The target is NusG from Bacteroidota, a transcription antitermination protein. Its site combines a hydrophobic patch, formed by strands and loops, with exposed loop backbone and several charged side chains. The binder is a three-helix miniprotein of 67 residues.

Target sequence: MSTKWYAIYTRPRWEKKVHGLLSQKGIESYCPLNKIRRKWSDRIKLIEEPLFKSYVFVKVTDEDRTAVRMTNGVVNFVYWNGKPGVIKDKEIQSIQKFLGEYENVSLIKMDLQKDDRVVVAAGPLMDQEGKVIEVKNKVAKVVIESLGYILVADIDKNNLISI

Starting binder: GEEEQRPPFMFFLFMAFISNLMNGLPDFDFDEFMALQEKYGKEFPKNPEATAKEMDELFDEIERRLQ

Folding the sequences together gives this model.
């Protein structure tokens, strides 16, 4: 049987623990982590926190679903139209590529009235189209269409081409 | 494609976004969040436009409470 990607709910703040427990069982999973640099007093800490709180992705056959549900901290599969929803491999790969290139990623609801369209000229998202939602001194926040309107990255303005 | 129940990826992302916002509320209730996910997961396939509007309104309400 072929494996498919699914989303599962975890107990709050159990995302990394669930990923580890699934790995111990030999079950492929992905917990997307956002790398955040936080200033604490006079030092900067690098922390990695789940990008999607209470969600982990698993790549399993239908037969593996019970083993996933029985894992401590797993609440259930995320359902769509009465059955566990299936996520495309390319969608998971897009998240992985995005988080491999960018840090301090934000989830925001896009204001569709700001719509300077750009193409990413370099890096792992090269040739992806997006919309500029905020312009800073050296970077612009860009929503990438292939990832939906929700994921936002700070992209060096020199790596954007207006279209 | 009739074999797989494939939600729009945007639905997963938007619900994950709502989860992230709700986690910031001082009165966050994980059971309430799961009930919303289940509700919209049933409603969206039947009535996508109306459900998306409800989800958008919920998002705006939570965002206002966080500010």
């Amino acid at each position: 049987m072929s494996t498919k990607w699914y989303a599962i709910y975890t107990r709050p703040r159990w995302e990394k623990k669930v990923h580890g427990l699934l790995s111990q069982k030999g079950i492929e999973s992905y917990c997307p982590l956002n790398k955040i640099r936080r200033k604490w007093s006079d030092r900067i800490k690098l922390i990695e926190e789940p990008l999607f709180k209470s969600y982990v992705f698993v790549k399993v056959t239908d037969e593996d679903r019970t083993a996933v549900r029985m894992t401590n901290g797993v609440v259930n599969f995320v359902y769509w139209n009465g059955k566990p929803g299936v996520i495309k491999d390319k969608e998971i790969q897009s998240i992985q590529k995005f988080l491999g290139e960018y840090e301090n990623v934000s989830l925001i609801k896009m204001d569709l009235q700001k719509d300077d369209r750009v193409v990413v000229a370099a890096g792992p998202l090269m040739d992806q189209e997006g919309k500029v939602i905020e312009v800073k001194n050296k970077v612009a926040k860009v929503v990438i269409e292939s990832l939906g309107y929700i994921l936002v990255a700070d992209i060096d303005k020199n790596n954007l081409i207006s279209i | 494609g009739e074999e797989e129940q494939r939600p729009p990826f945007m639905f997963f992302l938007f619900m994950a976004f709502i989860s992230n916002l709700m986690n910031g509320l001082p009165d966050f209730d994980f059971d309430e969040f799961m009930a919303l996910q289940e509700k919209y997961g049933k409603e969206f396939p039947k009535n996508p436009e109306a459900t998306a509007k409800e989800m958008d309104e919920l998002f705006d309400e939570i965002e206002r409470r966080l500010q």

Every structure and outcome here is a computational prediction, and none has been measured in the lab.

The binder's first helix runs past the target's Trp80, Ile87, Phe52 and Lys53. Its second lies against the target's Tyr9, Tyr55 and Trp80, and its third reaches Lys109. Each step makes one or two swaps in the best design so far and is compared with that design.

What happens when Asn23Glu puts an acid on the first helix? The swap is predicted to be damaging, so the starting design stays. Like the asparagine, the glutamate rests against the target's Lys53, but it also brings a negative charge near the target's Glu15. Repulsion between the two is a plausible cause.

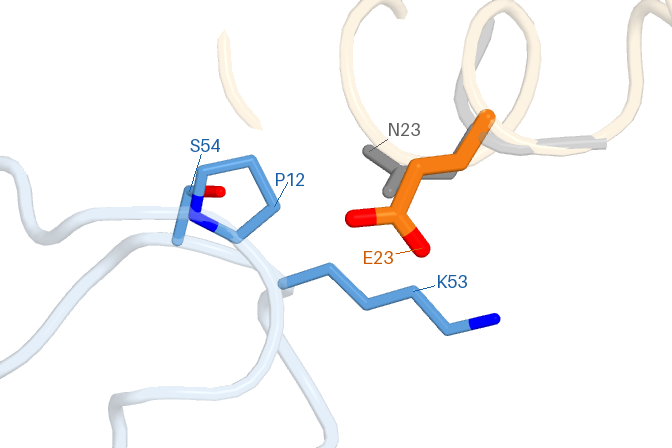
Asn23Glu beside the target's Pro12, Lys53 and Ser54, with the old side chain in gray, the new one in orange and target residues in blue. Here and below, any dashes link polar atoms that lie close in one sampled model; some don't hold up in repeat predictions, and the text doesn't count them.

How do larger rings fare in the first helix, with Phe11Trp and Phe12Trp? Together they are predicted to be damaging, and neither is kept. Position 11 stays on the target's Trp80 and adds Val78, while position 12 still meets Ala7, Val78, Gly85 and Ile87. The contacts show no obvious fault, though one of the bulkier rings may fit less comfortably.

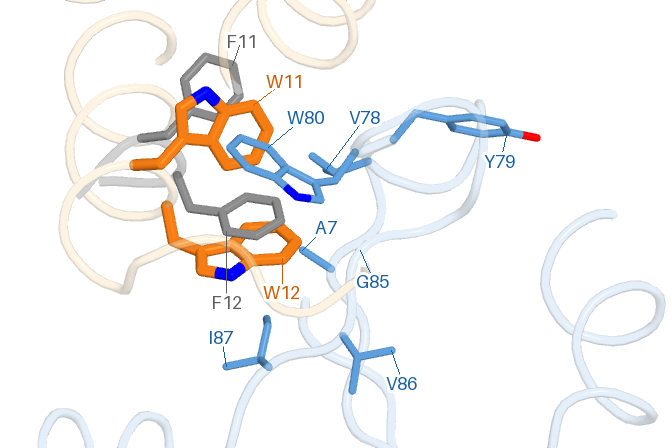
Phe11Trp and Phe12Trp with target residues including Ala7, Val78, Trp80 and Ile87.

What about Pro8Phe, earlier in the same helix? This swap is predicted to be strongly advantageous, and it gives a new best design so far. Proline touched only the target's Trp80, whereas phenylalanine spreads across Val78, Trp80, Gly85, Val86 and Ile87. The binder's Phe12, a turn away, shifts from the target's Val78 and Gly85 toward Phe52 and Tyr55. The two rings probably cover the hydrophobic patch more fully than one could, and removing a proline may also steady the helix.

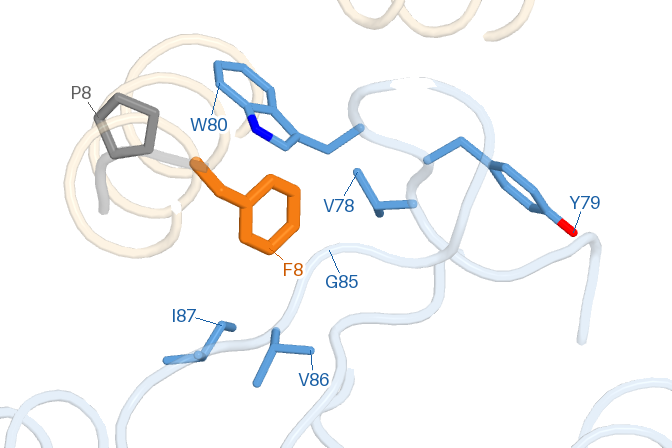
Pro8Phe with the target's Val78 to Trp80 and Gly85 to Ile87.

What do two charges in the first helix, Phe8Arg and Asn20Glu, do? They are predicted to be severely damaging, and the binder can no longer be placed reliably. Arginine replaces the ring on the hydrophobic patch. Glutamate lacks the hydrogen bond donor of Asn20, which bonded to the backbone of the target's Leu51 and Lys53. Either change could be responsible, and both are dropped.

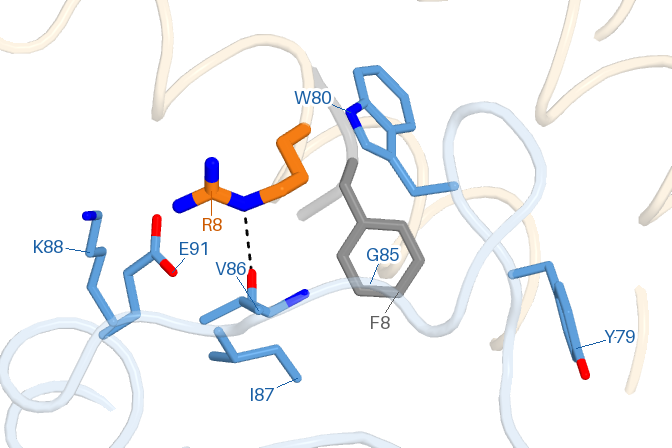
Phe8Arg with target residues including Trp80, Ile87, Lys88 and Glu91.

Does Phe17Trp, in the middle of the first helix, change anything? It is predicted to be tolerated, with no gain that would carry it forward. Both rings lie against the target's Leu107, Ile108 and Lys109, so the extra bulk finds no new partner.

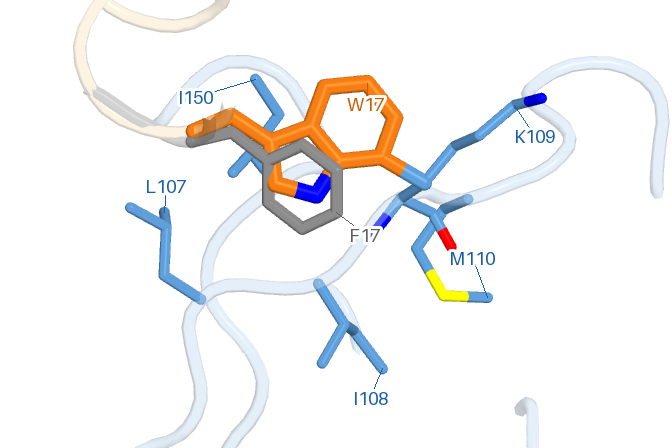
Phe17Trp beside the target's Leu107 to Met110 and Ile150.

How does the binder take Gln5Glu, near its amino terminus? This swap is also predicted to be tolerated, leaving the best design so far unchanged. Glutamine leaned on the target's Lys88, while glutamate finds no lasting partner despite its opposite charge. That contact seems to contribute little.

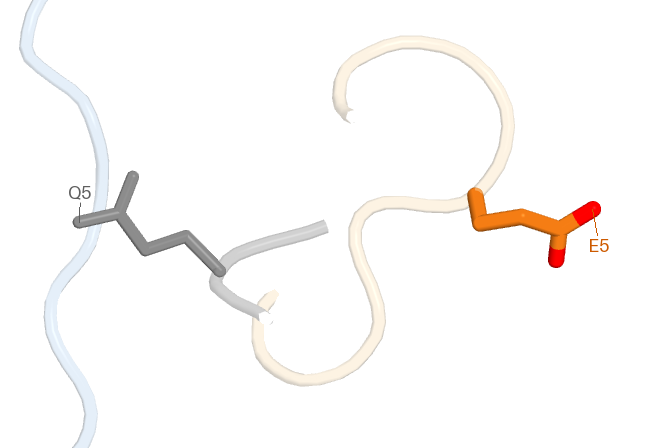
Gln5Glu with the old binder laid onto the new pose, and no target residue near enough to draw.

And if Phe14Ile trims a ring from the first helix? The change is predicted to be tolerated, though it is not adopted. Phenylalanine only grazed the target's Lys109 and Ile150, and isoleucine just brushes Ile150. A position so peripheral probably has little to lose.

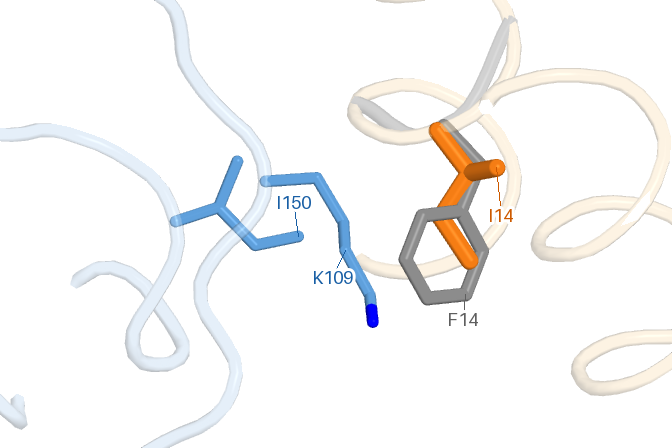
Phe14Ile near the target's Lys109 and Ile150.

What does Pro45Tyr do at the end of the second helix? It is predicted to be tolerated without improving matters, so proline stays. Tyrosine keeps the contacts with the target's Trp80 and Asn81 and adds a hydrogen bond to Asn81. Such a bond may do little more than replace one to water.

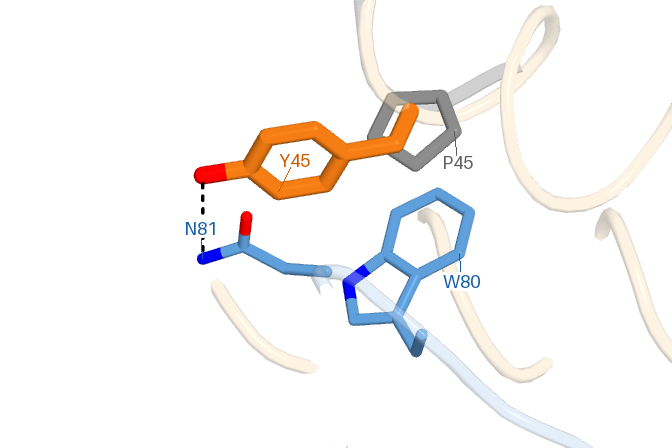
Pro45Tyr beside the target's Trp80 and Asn81.

What comes of trading two rings for charges, with Phe9Arg and Phe33Glu? The step is predicted to be damaging and is set aside. In the first helix, Arg9 forms a salt bridge with the target's Glu91 but gives up packing against Ile87, Ile95 and Leu147. In the second, Glu33 leaves the target's Tyr55 to touch Tyr9 and hydrogen bond to Ser54. The polar gains may not repay the lost hydrophobic contact, though neither swap can be singled out.

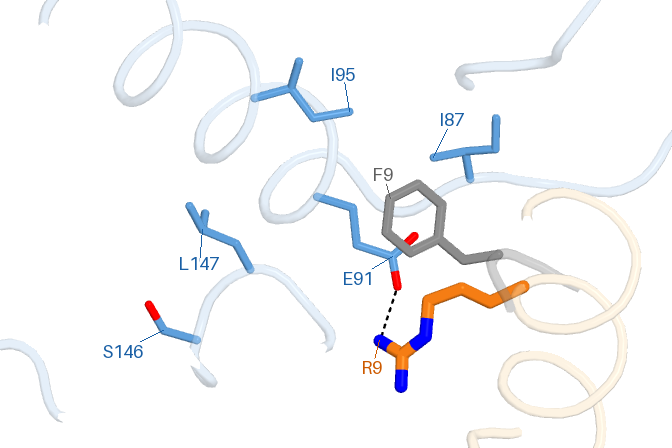
Phe9Arg with the target's Ile87, Glu91, Ile95, Ser146 and Leu147.

How much does Met15Lys matter in the first helix? It is predicted to be severely damaging, leaving no dependable model of the complex, so methionine stays. Met15 only skimmed the target's Tyr55, and that contact cannot explain so large an effect. Perhaps it supports the binder's own core, where a buried charge would be costly.

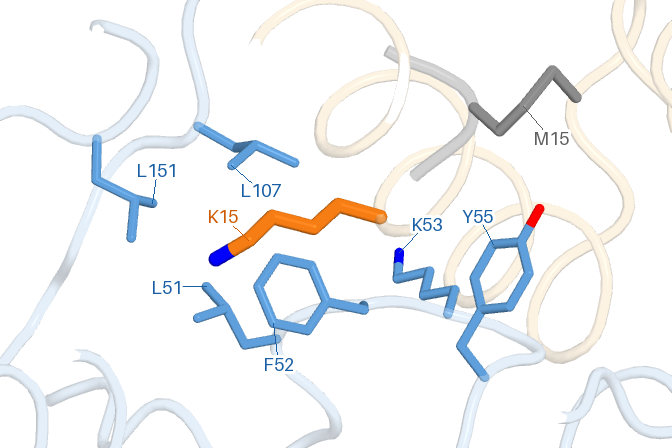
Met15Lys laid onto the earlier design's pose, with target residues including Phe52, Lys53 and Tyr55.

What if Phe8Tyr and Phe33Tyr each add a hydroxyl? The pair is predicted to be damaging, and both phenylalanines remain. Tyr8 touches the same target patch as Phe8, while Tyr33 stays on the target's Tyr55 and gains a hydrogen bond to it. These contacts do not explain the decline, although partly burying either hydroxyl could carry a cost.

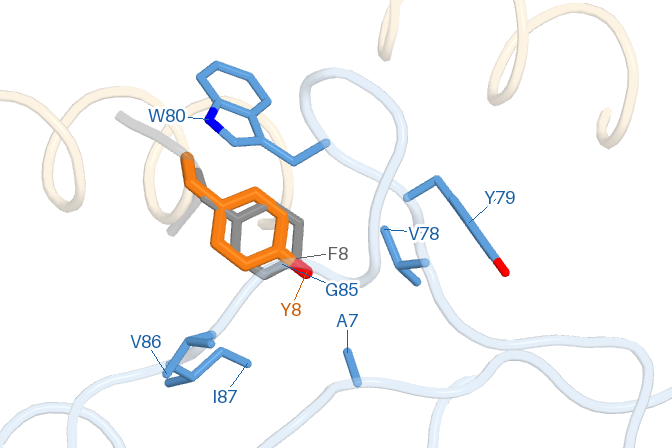
Phe8Tyr among target residues including Ala7, Val78, Trp80 and Ile87.

How does Pro45Ile fare in the second helix? This swap is predicted to be damaging and is dropped. Isoleucine meets the target's Trp80 and Asn81 just as proline does, so the cause is unclear. Since tyrosine was tolerated, proline itself is not essential, and the branched shape of isoleucine may simply suit this helix end poorly.

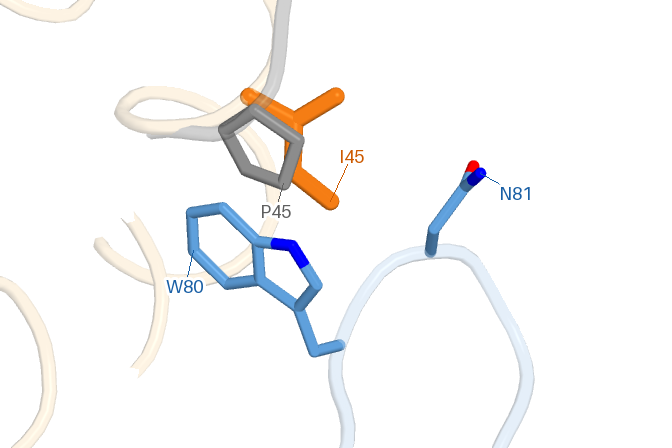
Pro45Ile beside the target's Trp80 and Asn81.

What happens when Asn23Asp is combined with Pro45Leu? The combination is predicted to be damaging, and neither swap is kept. Asp23 stays against the target's Lys53 and forms salt bridges with it and Arg13, while Leu45 retains the target's Trp80 and Asn81. An acid at 23 and a branched aliphatic residue at 45 have each done harm alone, so either could be at fault despite the new salt bridges.

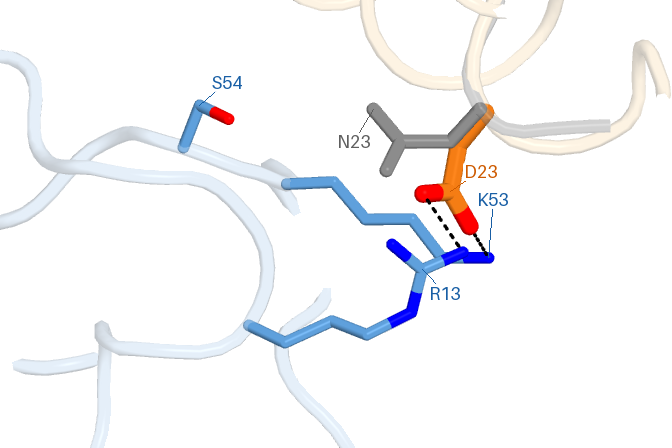
Asn23Asp with the target's Arg13, Lys53 and Ser54.

Does shortening an acid near the amino terminus, with Glu3Asp, make a difference? It is predicted to be tolerated, and the best design so far stands. Glutamate made only glancing contact with the target's Lys88, and aspartate has no persistent partner, which suggests a minor role for this position.

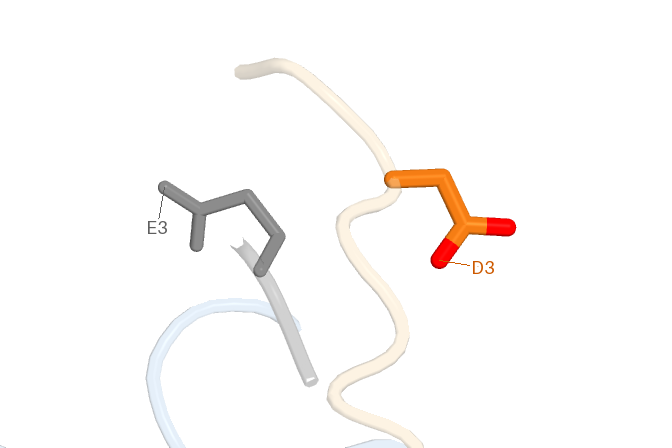
Glu3Asp with the old binder laid onto the new pose, and no target residue within drawing range.

What about removing a charge from the third helix with Asp56Gln? The swap is predicted to be tolerated, but is not carried forward. Aspartate formed a salt bridge with the target's Lys109, and glutamine makes no stable contact in its place. The bridge appears dispensable, as is common where water competes for both charges.

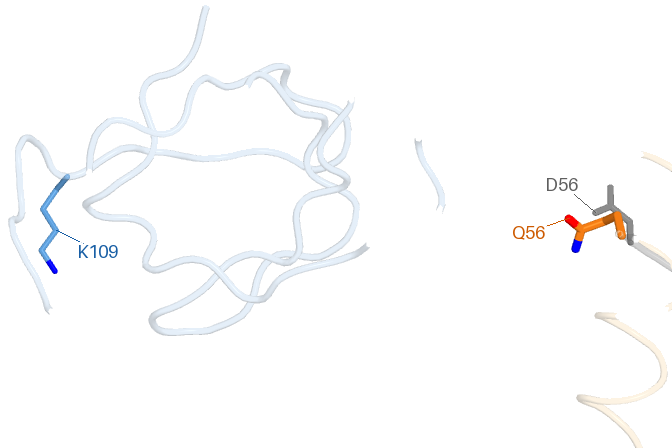
Asp56Gln near the target's Lys109.

How does Phe17Lys play out in the first helix? It is predicted to be advantageous and joins Phe8 in the best design so far. The ring lay against the target's Leu107, Ile108 and Lys109, whereas lysine lies against Leu107 and Ile150. The contacts give no clear reason for the gain. With tryptophan no better than phenylalanine, this spot may prefer a flexible chain that can pack while leaving its polar tip exposed.

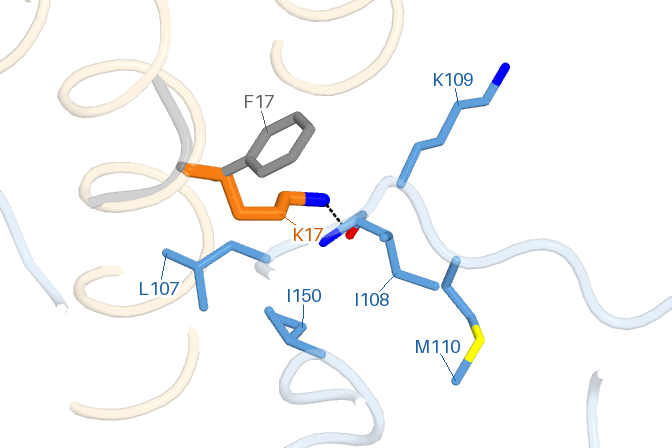
Phe17Lys beside the target's Leu107 to Met110 and Ile150.

What follows from Pro7Leu in the first helix and Phe59Ile in the third? The pair is predicted to be advantageous, and both swaps are kept. Leu7 rests on the target's Trp80 as proline did, while Ile59 loses the ring's contacts with the target's Ile108 and Lys109. The binder's Glu4 now hydrogen bonds to Trp80 and its Glu2 reaches the target's Lys88, though contacts with Leu147 and Gly148 fall away. Removing proline may help the start of the helix settle, but the credit cannot be assigned to either swap.

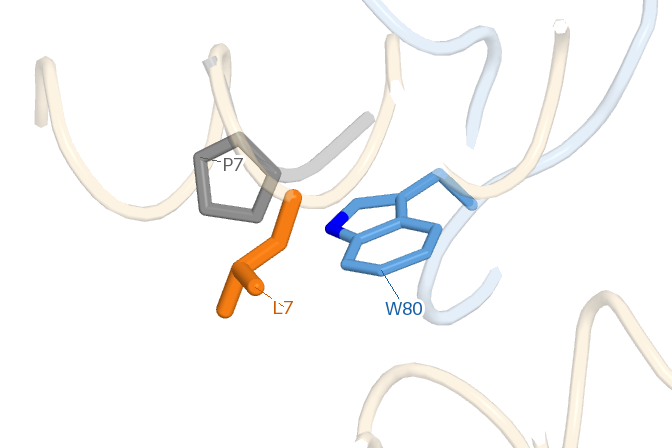
Pro7Leu beside the target's Trp80.

Where do Glu2Asp and Phe33Leu leave the design? They are predicted to be tolerated, and the best design so far is unchanged. Asp2 keeps the contact with the target's Lys88. In the second helix, Leu33 loses the ring's contact with the target's Tyr55 and only brushes Ser54, suggesting that an aromatic residue is not required there.

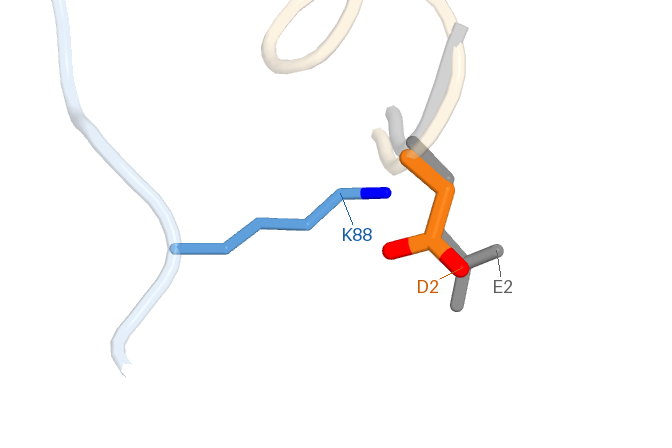
Glu2Asp beside the target's Lys88.

The best design overall carries Pro7Leu, Pro8Phe, Phe17Lys and Phe59Ile, a combination predicted to be strongly advantageous over the start.

Final binder: GEEEQRLFFMFFLFMAKISNLMNGLPDFDFDEFMALQEKYGKEFPKNPEATAKEMDELIDEIERRLQ

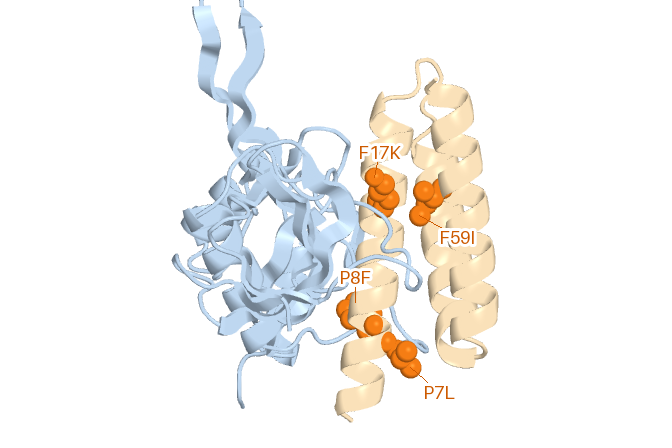
The final complex, with the target in pale blue, the binder in pale orange and the side chains that differ from the start as orange spheres.

So what does this target want? The predictions favor a hydrophobic face on the binder's first helix, most clearly a phenylalanine at position 8 over the target's Val78, Trp80 and Gly85 to Ile87. Beside it, the binder's Phe9 meets Ile87, and its Phe12, Leu13 and Ala16 gather around Phe52. Further along, the interface turns polar, with the binder's Ser19 and Asn20 bonding to target backbone and a neutral Asn23 resting on Lys53. Lysine is favored over a ring at position 17, and in the final model it hydrogen bonds to the backbone of the target's Leu107. Leu7 and Ile59 are favored as a pair. On the second helix, phenylalanine or leucine suits position 33, and proline or tyrosine suits position 45.

The predictions argue against lysine at binder position 15, glutamate at 23 and isoleucine at 45. Paired swaps also suggest caution with charges at 8, 9, 20 and 33, hydroxyls at 8 and 33, and larger rings at 11 and 12. An added salt bridge or hydrogen bond is no guarantee of improvement here, and the largest predicted gain comes with fuller coverage of the hydrophobic patch beside the target's Trp80.